Student: The target is a PTS EIIB type-4 domain-containing protein from the Terrabacteria group.

Target sequence: MSVKNLVFTRIDDRLIHGQVMTAWIHQFPECAHIMVVDDQVSRDPFMTKMFQLLLPEGTSIETLSVEDAAPKLKEGLPKQTILLVKFPLTIQRLVDAGVDIDFVNIGGMGMSAGRQRFYKNISASPAEREILKELVSKGIKVEIRIVPANNAVSVEGLLRK

Starting binder: RTFREALFEILKAMNLTDEEANEVVEEALGAPDAKDAKKVIKRFLRAHRRKLEKKLKKAGGERAKEIRDFIGLAERFHYNGLDSLIDRLKAEQ

A model of the two together, with the target as the first chain:
């Protein structure tokens, strides 16, 4: 059973940045809420305040740990929401907690220590590649699409070579 | 919320005084375009970090932790907020 009112799930290691996030919000005209799930960001009042200041007026945001987010997602959301995380591991943790995520967009996984190029601008560590394989094996649709104007690229297809 | 308001509040959250925050805001708004405004803010962030690093060398204990926290705030603004803020300025122009 999919998560009620979850309209878009995105992995982006920069979370909310620039017109990219504004463009995605505009793809969901009924969506006025962003849920960021990250154990560190949820304990960081500066990050939360900064994101609140930078989002369009009328868009609310909350930042939650996985522990706090999982029951909310399992119960279902009261309004259309975009789920935003930094890492594939965060999605895996939510799924392992029983959250029925059926779609994941990969928007930003930049090169950093321990990551290797996966597809064009998207880099992943060996551990992250294994997580993506596991998500796909569970029937979750995983796509690379940085901006709405791009064509989606199937991660399942990339993993099959 | 406007570029001016957002930048001012972010700088205040980074522990700048009202006068320090207003100075950065006015310099950024005085730039000829959003690209130059971004350069102004990046130059401020570099100088601010250098100032904090000098204070950190002389600090111990809780003061050192406090200074490291402030350096971290500037880094988070630069990495996670600056581009979104500049986009707001572009939209206002």
């Amino acid at each position: 059973m999919s998560v009620k009112n979850l309209v878009f799930t995105r992995i982006d290691d920069r979370l909310i940045h620039g017109q990219v996030m504004t463009a995605w919000i505009h793809q969901f005209p009924e969506c006025a809420h962003i849920m960021v799930v990250d154990d560190q960001v949820s304990r960081d009042p500066f990050m939360t305040k900064m994101f609140q200041l930078l989002l369009p007026e009328g868009t609310s945001i909350e930042t939650l740990s996985v522990e706090d987010a999982a029951p909310k997602l399992k119960e279902g959301l009261p309004k259309q929401t975009i789920l935003l995380v930094k890492f594939p591991l965060t999605i895996q943790r939510l799924v392992d907690a029983g959250v029925d995520i059926d779609f994941v967009n990969i928007g930003g996984m930049g090169m950093s220590a321990g990551r290797q190029r996966f597809y064009k601008n998207i880099s992943a560590s060996p551990a992250e590649r294994e997580i993506l394989k596991e998500l796909v094996s569970k029937g979750i649709k995983v796509e690379i699409r940085i901006v709405p104007a791009n064509n989606a690229v199937s991660v399942e297809g990339l993993l099959r070579k | 919320r406007t570029f001016r308001e957002a930048l001012f509040e972010i700088l205040k959250a980074m522990n700048l005084t009202d006068e320090e925050a207003n100075e950065v805001v006015e310099e950024a708004l005085g730039a000829p375009d959003a690209k130059d405004a971004k350069k102004v803010i990046k130059r401020f962030l570099r100088a601010h970090r250098r100032k904090l690093e000098k204070k950190l060398k002389k600090a111990g204990g809780e003061r050192a932790k406090e200074i490291r926290d402030f350096i971290g705030l500037a880094e988070r603004f630069h990495y996670n907020g600056l581009d979104s803020l500049i986009d707001r300025l572009k939209a206002e122009q």

Tutor: All structures and outcomes here are computed, so any statement about binding describes a predicted interface that no experiment has checked.

Student: The first variant is A6M. Binder Ala6, in helix 1, only grazes target Leu53. What does methionine do there?

Tutor: It scores far below the starting design, which remains our reference. The prediction cannot place this variant on the target with confidence, so there are no new contacts to read. Possibly the position has room for only a small side chain.

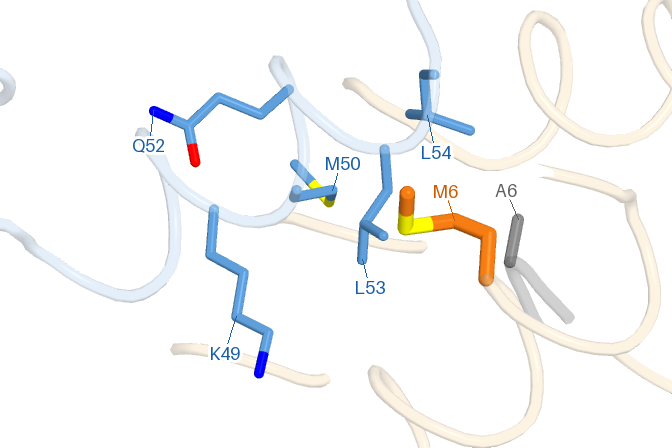
A6M near target Met50, Leu53 and Leu54, with the old side chain gray, the new one orange and target residues blue. These views use one predicted model apiece and draw its polar contacts as dashes; only those that persist from model to model count as bonds in the text.

Student: Binder Arg1 sits in a loop and rests against target Leu53. How does R1W fare?

Tutor: It comes out behind in the prediction, so Arg1 stays. The tryptophan touches target Met47, Met50, Phe51 and Leu54, but the binder sits in a different pose. The ring may be drawn to that hydrophobic patch at the expense of a better overall fit.

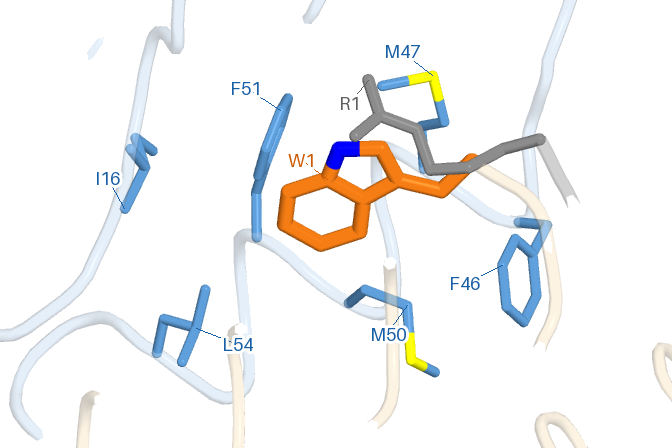
R1W with target Met47, Met50, Phe51 and Leu54.

Student: What about L73K, in helix 4, where the binder's leucine lies against target Phe46?

Tutor: The calculation favors it, and this variant becomes the reference. Lys73 touches the same phenylalanine, so the contacts alone don't explain the gain. Lysine can lay its carbon chain along a ring while keeping its charge in water, which might suit a partly exposed position.

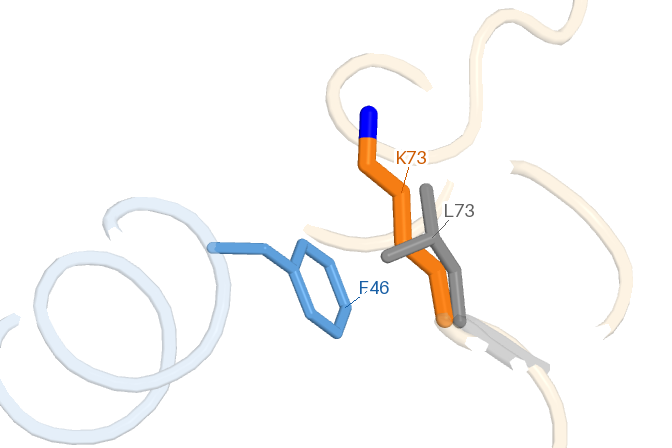
L73K beside target Phe46.

Student: With binder Lys73 now against target Phe46, what happens with K73W?

Tutor: That variant falls far behind the reference, and Lys73 is kept. No reliable binding pose emerges. Since leucine and lysine both fit, the broad, rigid indole may simply be too bulky, even with an aromatic partner nearby.

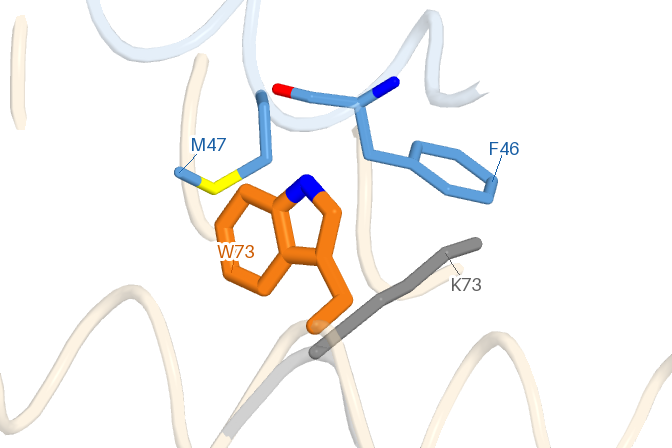
K73W with target Phe46 and Met47.

Student: Binder Asp83, in helix 4, forms a salt bridge with target Arg14. How does D83Q compare?

Tutor: It is strongly disfavored by the calculation, so aspartate stays. The binder's placement becomes uncertain. Glutamine can make hydrogen bonds but has no charge, which suggests that this reference depends on a negative group near the target's arginine.

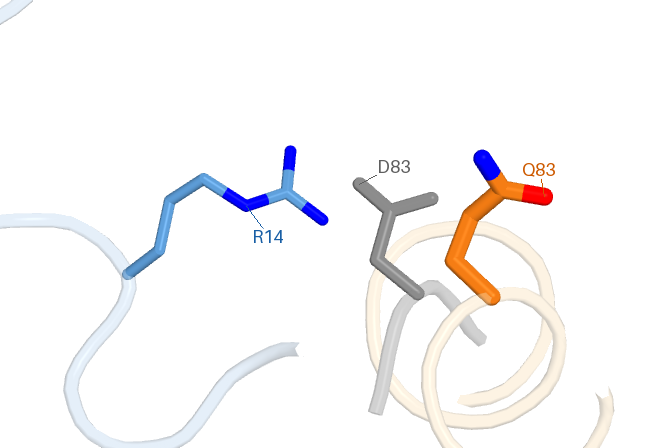
D83Q beside target Arg14.

Student: Back in the loop, R1E replaces the binder arginine that touches target Leu53. What is the result?

Tutor: It scores far below the reference and is dropped. Glu1 has no consistent contact with the target, and binder Phe77 loses its contact with target Phe46. Taken with R1W, this suggests that Arg1 helps settle the binder's orientation, though its own contact hardly explains so large a loss.

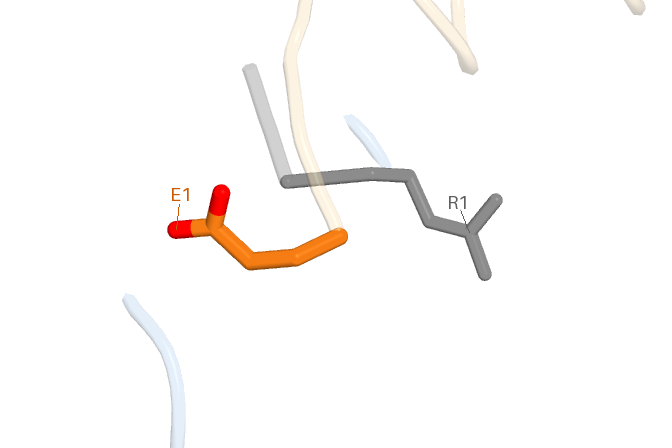
R1E, with no target residue close enough to be drawn.

Student: Binder Arg88, in helix 4, hydrogen-bonds to the backbone of target Leu53 and Leu54 and also leans on Leu54. What does R88I do?

Tutor: It comes out ahead, and the reference now carries L73K and R88I. Ile88 keeps the contact with target Leu54 and gives up the hydrogen bonds. A compact hydrophobic side chain probably suits that leucine better than a flexible, charged one that is costly to take out of water.

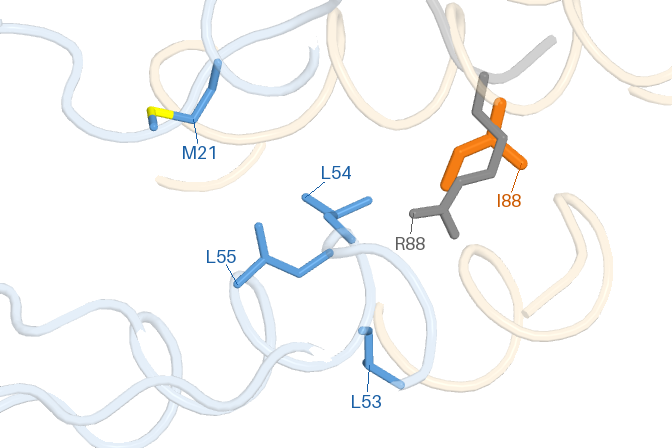
R88I with target Met21, Leu53, Leu54 and Leu55.

Student: And F77L? The binder's Phe77, in helix 4, sits against target Phe46 and Met50.

Tutor: The prediction is about level, so the reference keeps Phe77. Leucine holds on to target Met50 but not Phe46, while binder Ile10 picks up target Leu53. A smaller hydrophobic residue seems adequate, perhaps because the nearby packing adjusts.

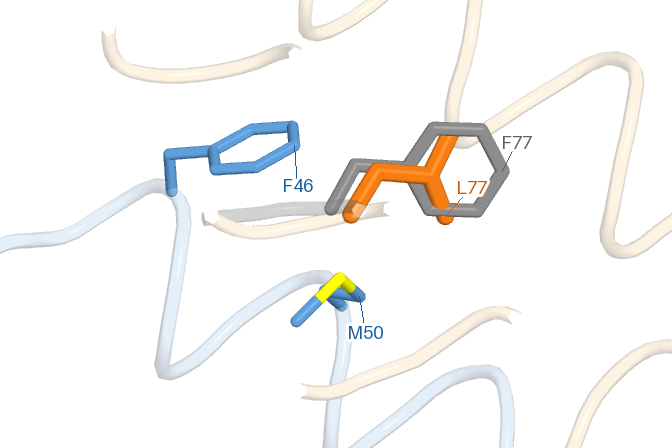
F77L with target Phe46 and Met50.

Student: D83Y puts tyrosine in place of the binder aspartate paired with target Arg14. Where does that land?

Tutor: Far behind the reference, so Asp83 is retained. The model finds no trustworthy arrangement for the complex. Glutamine and tyrosine differ greatly in shape but are both neutral, making the lost charge the simplest explanation for both results.

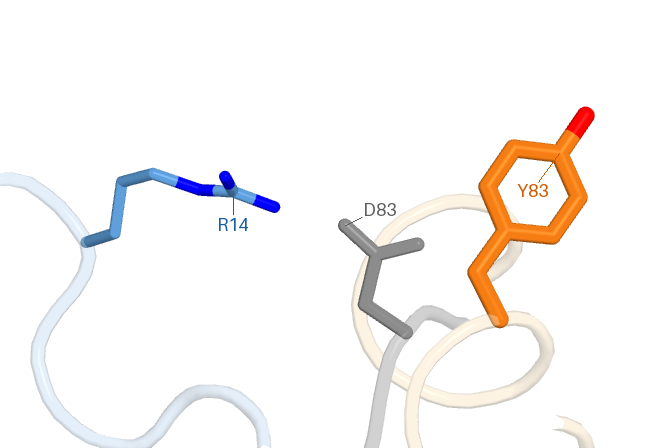
D83Y beside target Arg14.

Student: What if the binder ring touching target Phe46 and Met50 becomes arginine, in F77R?

Tutor: That is computed to be highly unfavorable, and Phe77 stays. The variant has no dependable pose. Because leucine is tolerated, the likely problem is placing a charge against a nonpolar patch, more than losing the ring.

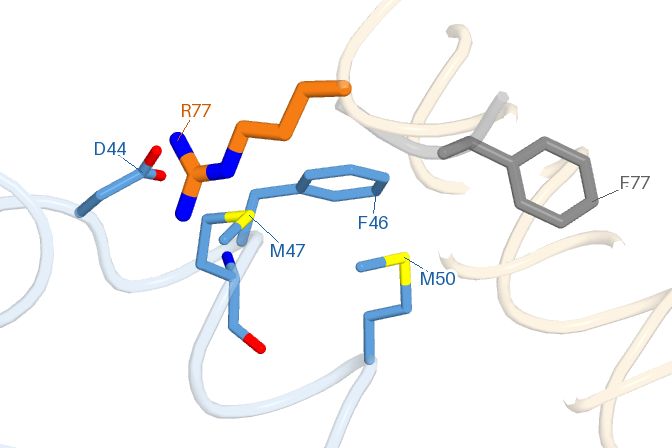
F77R with target Asp44, Phe46, Met47 and Met50.

Student: Binder Tyr79, in helix 4, lies against target Arg14 and hydrogen-bonds to it through its own backbone. How does Y79D do?

Tutor: It scores about the same and is not carried forward. Asp79 makes no lasting target contact, and binder Asn80 loses its hydrogen bond to the backbone of target Arg14. Those interactions apparently contribute little, and an acid near an arginine does not automatically form a salt bridge.

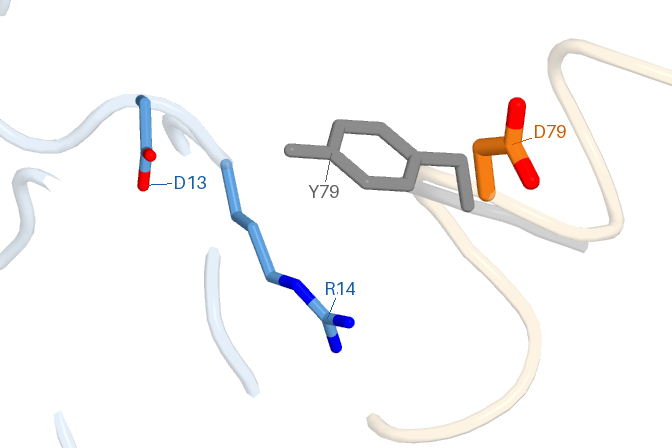
Y79D with target Asp13 and Arg14.

Student: Besides bonding to that backbone, binder Asn80 touches target Met47 and Phe51 from helix 4. What comes of N80Y?

Tutor: It scores above the reference and joins L73K and R88I. Tyr80 lacks the backbone bond, but it nestles against target Arg14, Met47 and Phe51 and hydrogen-bonds to target Lys86. Tyrosine plausibly suits this mixed site by offering a ring to the nonpolar surfaces and a hydroxyl to the lysine.

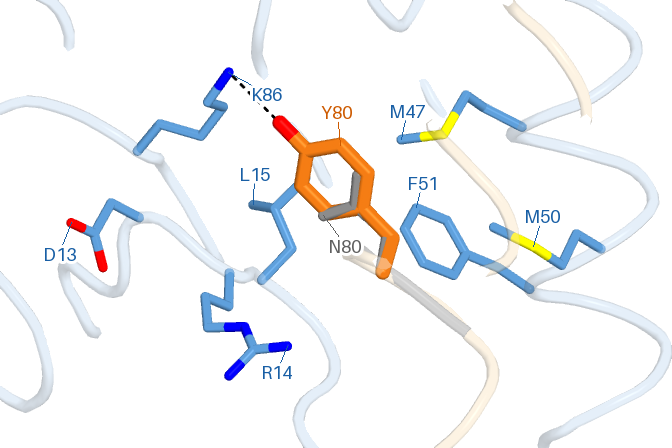
N80Y with target Arg14, Met47, Phe51 and Lys86.

Student: Binder Ser84, in helix 4, hydrogen-bonds to the backbone of target Gly18 and touches Leu54. What about S84F?

Tutor: The calculation has no clear preference, so serine remains. Phe84 contacts target Ile16, Gly18 and Leu54 without the hydrogen bond. The added packing may roughly repay the lost polar interaction.

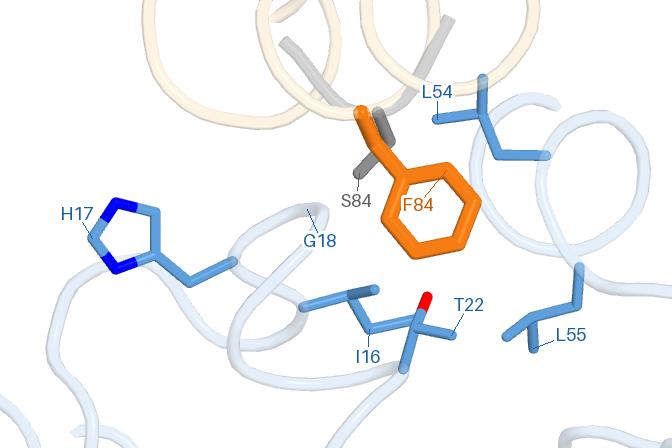
S84F with target Ile16, Gly18 and Leu54.

Student: Next along the helix, binder Leu85 also meets target Leu54. How does L85V compare?

Tutor: It comes out about even, and the reference keeps leucine. Valine still reaches target Leu54, although binder Phe77 loses target Phe46 and binder Tyr79 loses its backbone bond to target Arg14. A shorter hydrophobic side chain appears to be enough here.

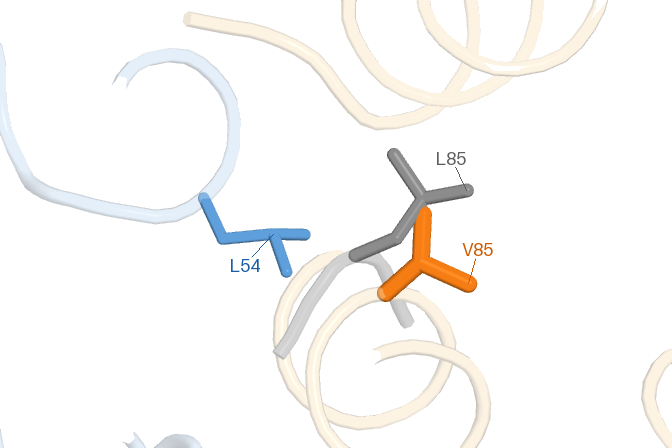
L85V beside target Leu54.

Student: Binder Phe70, in helix 4, has no regular contact with the target. What does F70Q change?

Tutor: Very little in the prediction, and it is not adopted. Gln70 doesn't engage the target either, so the position probably has little influence on this interface.

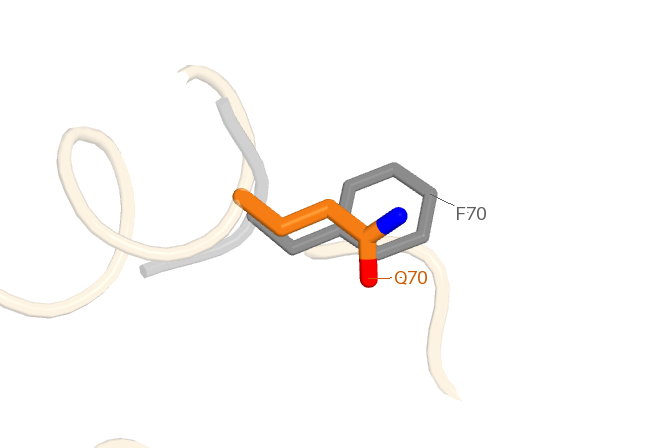
F70Q, with no target residue near enough to show.

Student: S84L replaces the binder serine that bonds to target Gly18 and touches Leu54. How does leucine fare?

Tutor: It roughly ties with the reference, which keeps Ser84. Leucine contacts target Ile16, Gly18, Phe51 and Leu54, and binder Tyr80 gains target Leu15. As with phenylalanine, wider packing seems to offset the missing hydrogen bond without bringing a net gain.

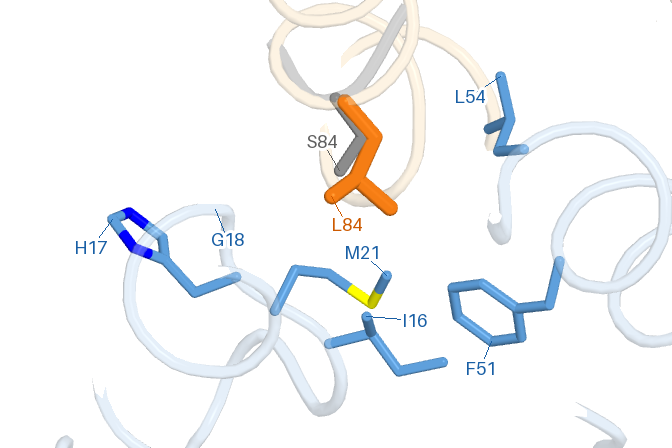
S84L with target Ile16, Gly18, Phe51 and Leu54.

Student: In helix 1, binder Ile10 sits among target Phe46, Met50 and Leu54. What happens with I10R?

Tutor: The calculation disfavors it heavily, so Ile10 stays. The complex can no longer be modelled with confidence. The likely cause resembles that for F77R: a long, charged side chain is forced into a hydrophobic part of the interface.

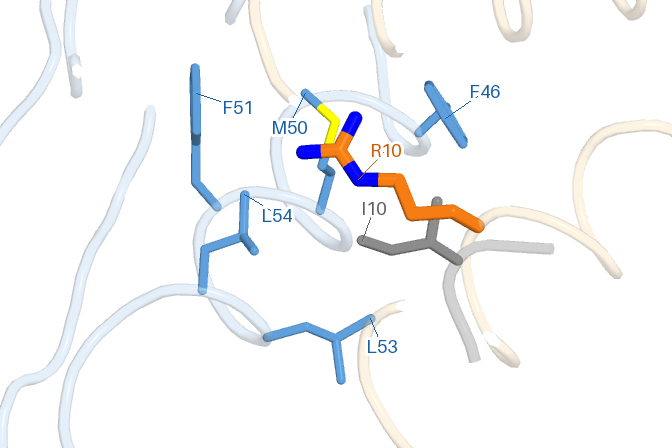
I10R with target Phe46, Met50 and Leu54.

Student: Binder Arg76, in helix 4, makes a salt bridge with target Asp44 and touches Met47. How does R76Y do?

Tutor: It comes out behind, and Arg76 is kept. Tyr76 hydrogen-bonds to target Gln40 and lies against Asp44, Phe46 and Met47. Elsewhere, binder Tyr80 gains target Leu15, while binder Phe77 loses target Phe46. The new contacts apparently fail to make up for the charge pair and the disturbed packing.

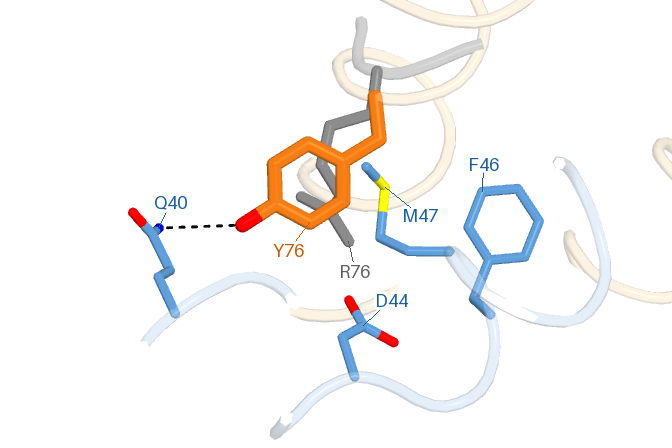
R76Y with target Gln40, Asp44, Phe46 and Met47.

Student: Which design is the best overall?

Tutor: The one carrying L73K, N80Y and R88I. It scores far above the starting design, and its interface is predicted with confidence.

Final binder: RTFREALFEILKAMNLTDEEANEVVEEALGAPDAKDAKKVIKRFLRAHRRKLEKKLKKAGGERAKEIRDFIGKAERFHYYGLDSLIDILKAEQ

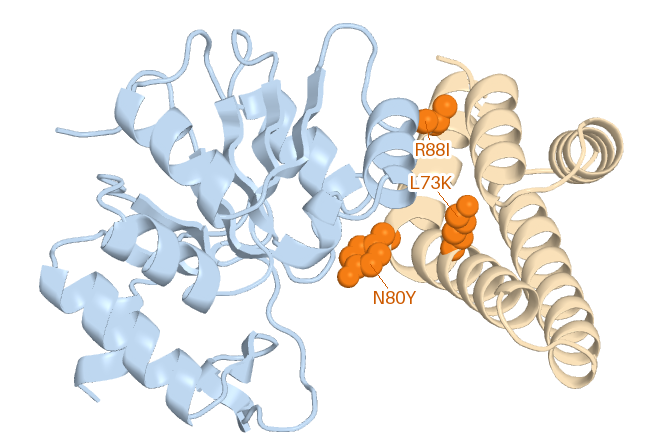
The final complex, with the target pale blue, the binder pale orange and the side chains that differ from the start as orange spheres.

Student: So what does this target want from a binder?

Tutor: The predictions favor hydrophobic cover for the target's helical patch of Phe46, Met47, Met50, Phe51 and Leu54. Binder Ile10, Phe77, Leu85 and Ile88 supply much of it, with leucine tolerated at 77 and valine at 85. At binder position 80 they favor tyrosine, which joins that packing while reaching target Arg14 and Lys86.

Around the patch, they favor particular charged residues on the binder: Lys73 beside target Phe46, Arg76 paired with target Asp44, and Arg1 near target Leu53. Binder Asp83 is strongly preferred to glutamine or tyrosine, although those comparisons precede N80Y and its salt bridge is not among the final model's contacts. Binder positions 70, 79 and 84 accept the substitutions tried with little change.

The calculations argue against arginine at binder positions 10 and 77, methionine at 6, tryptophan at 73, and giving up the existing charges at 1, 76 and 83. Extra contacts alone are a poor guide, since R1W, R76Y and S84L each touch more of the target without improving predicted binding.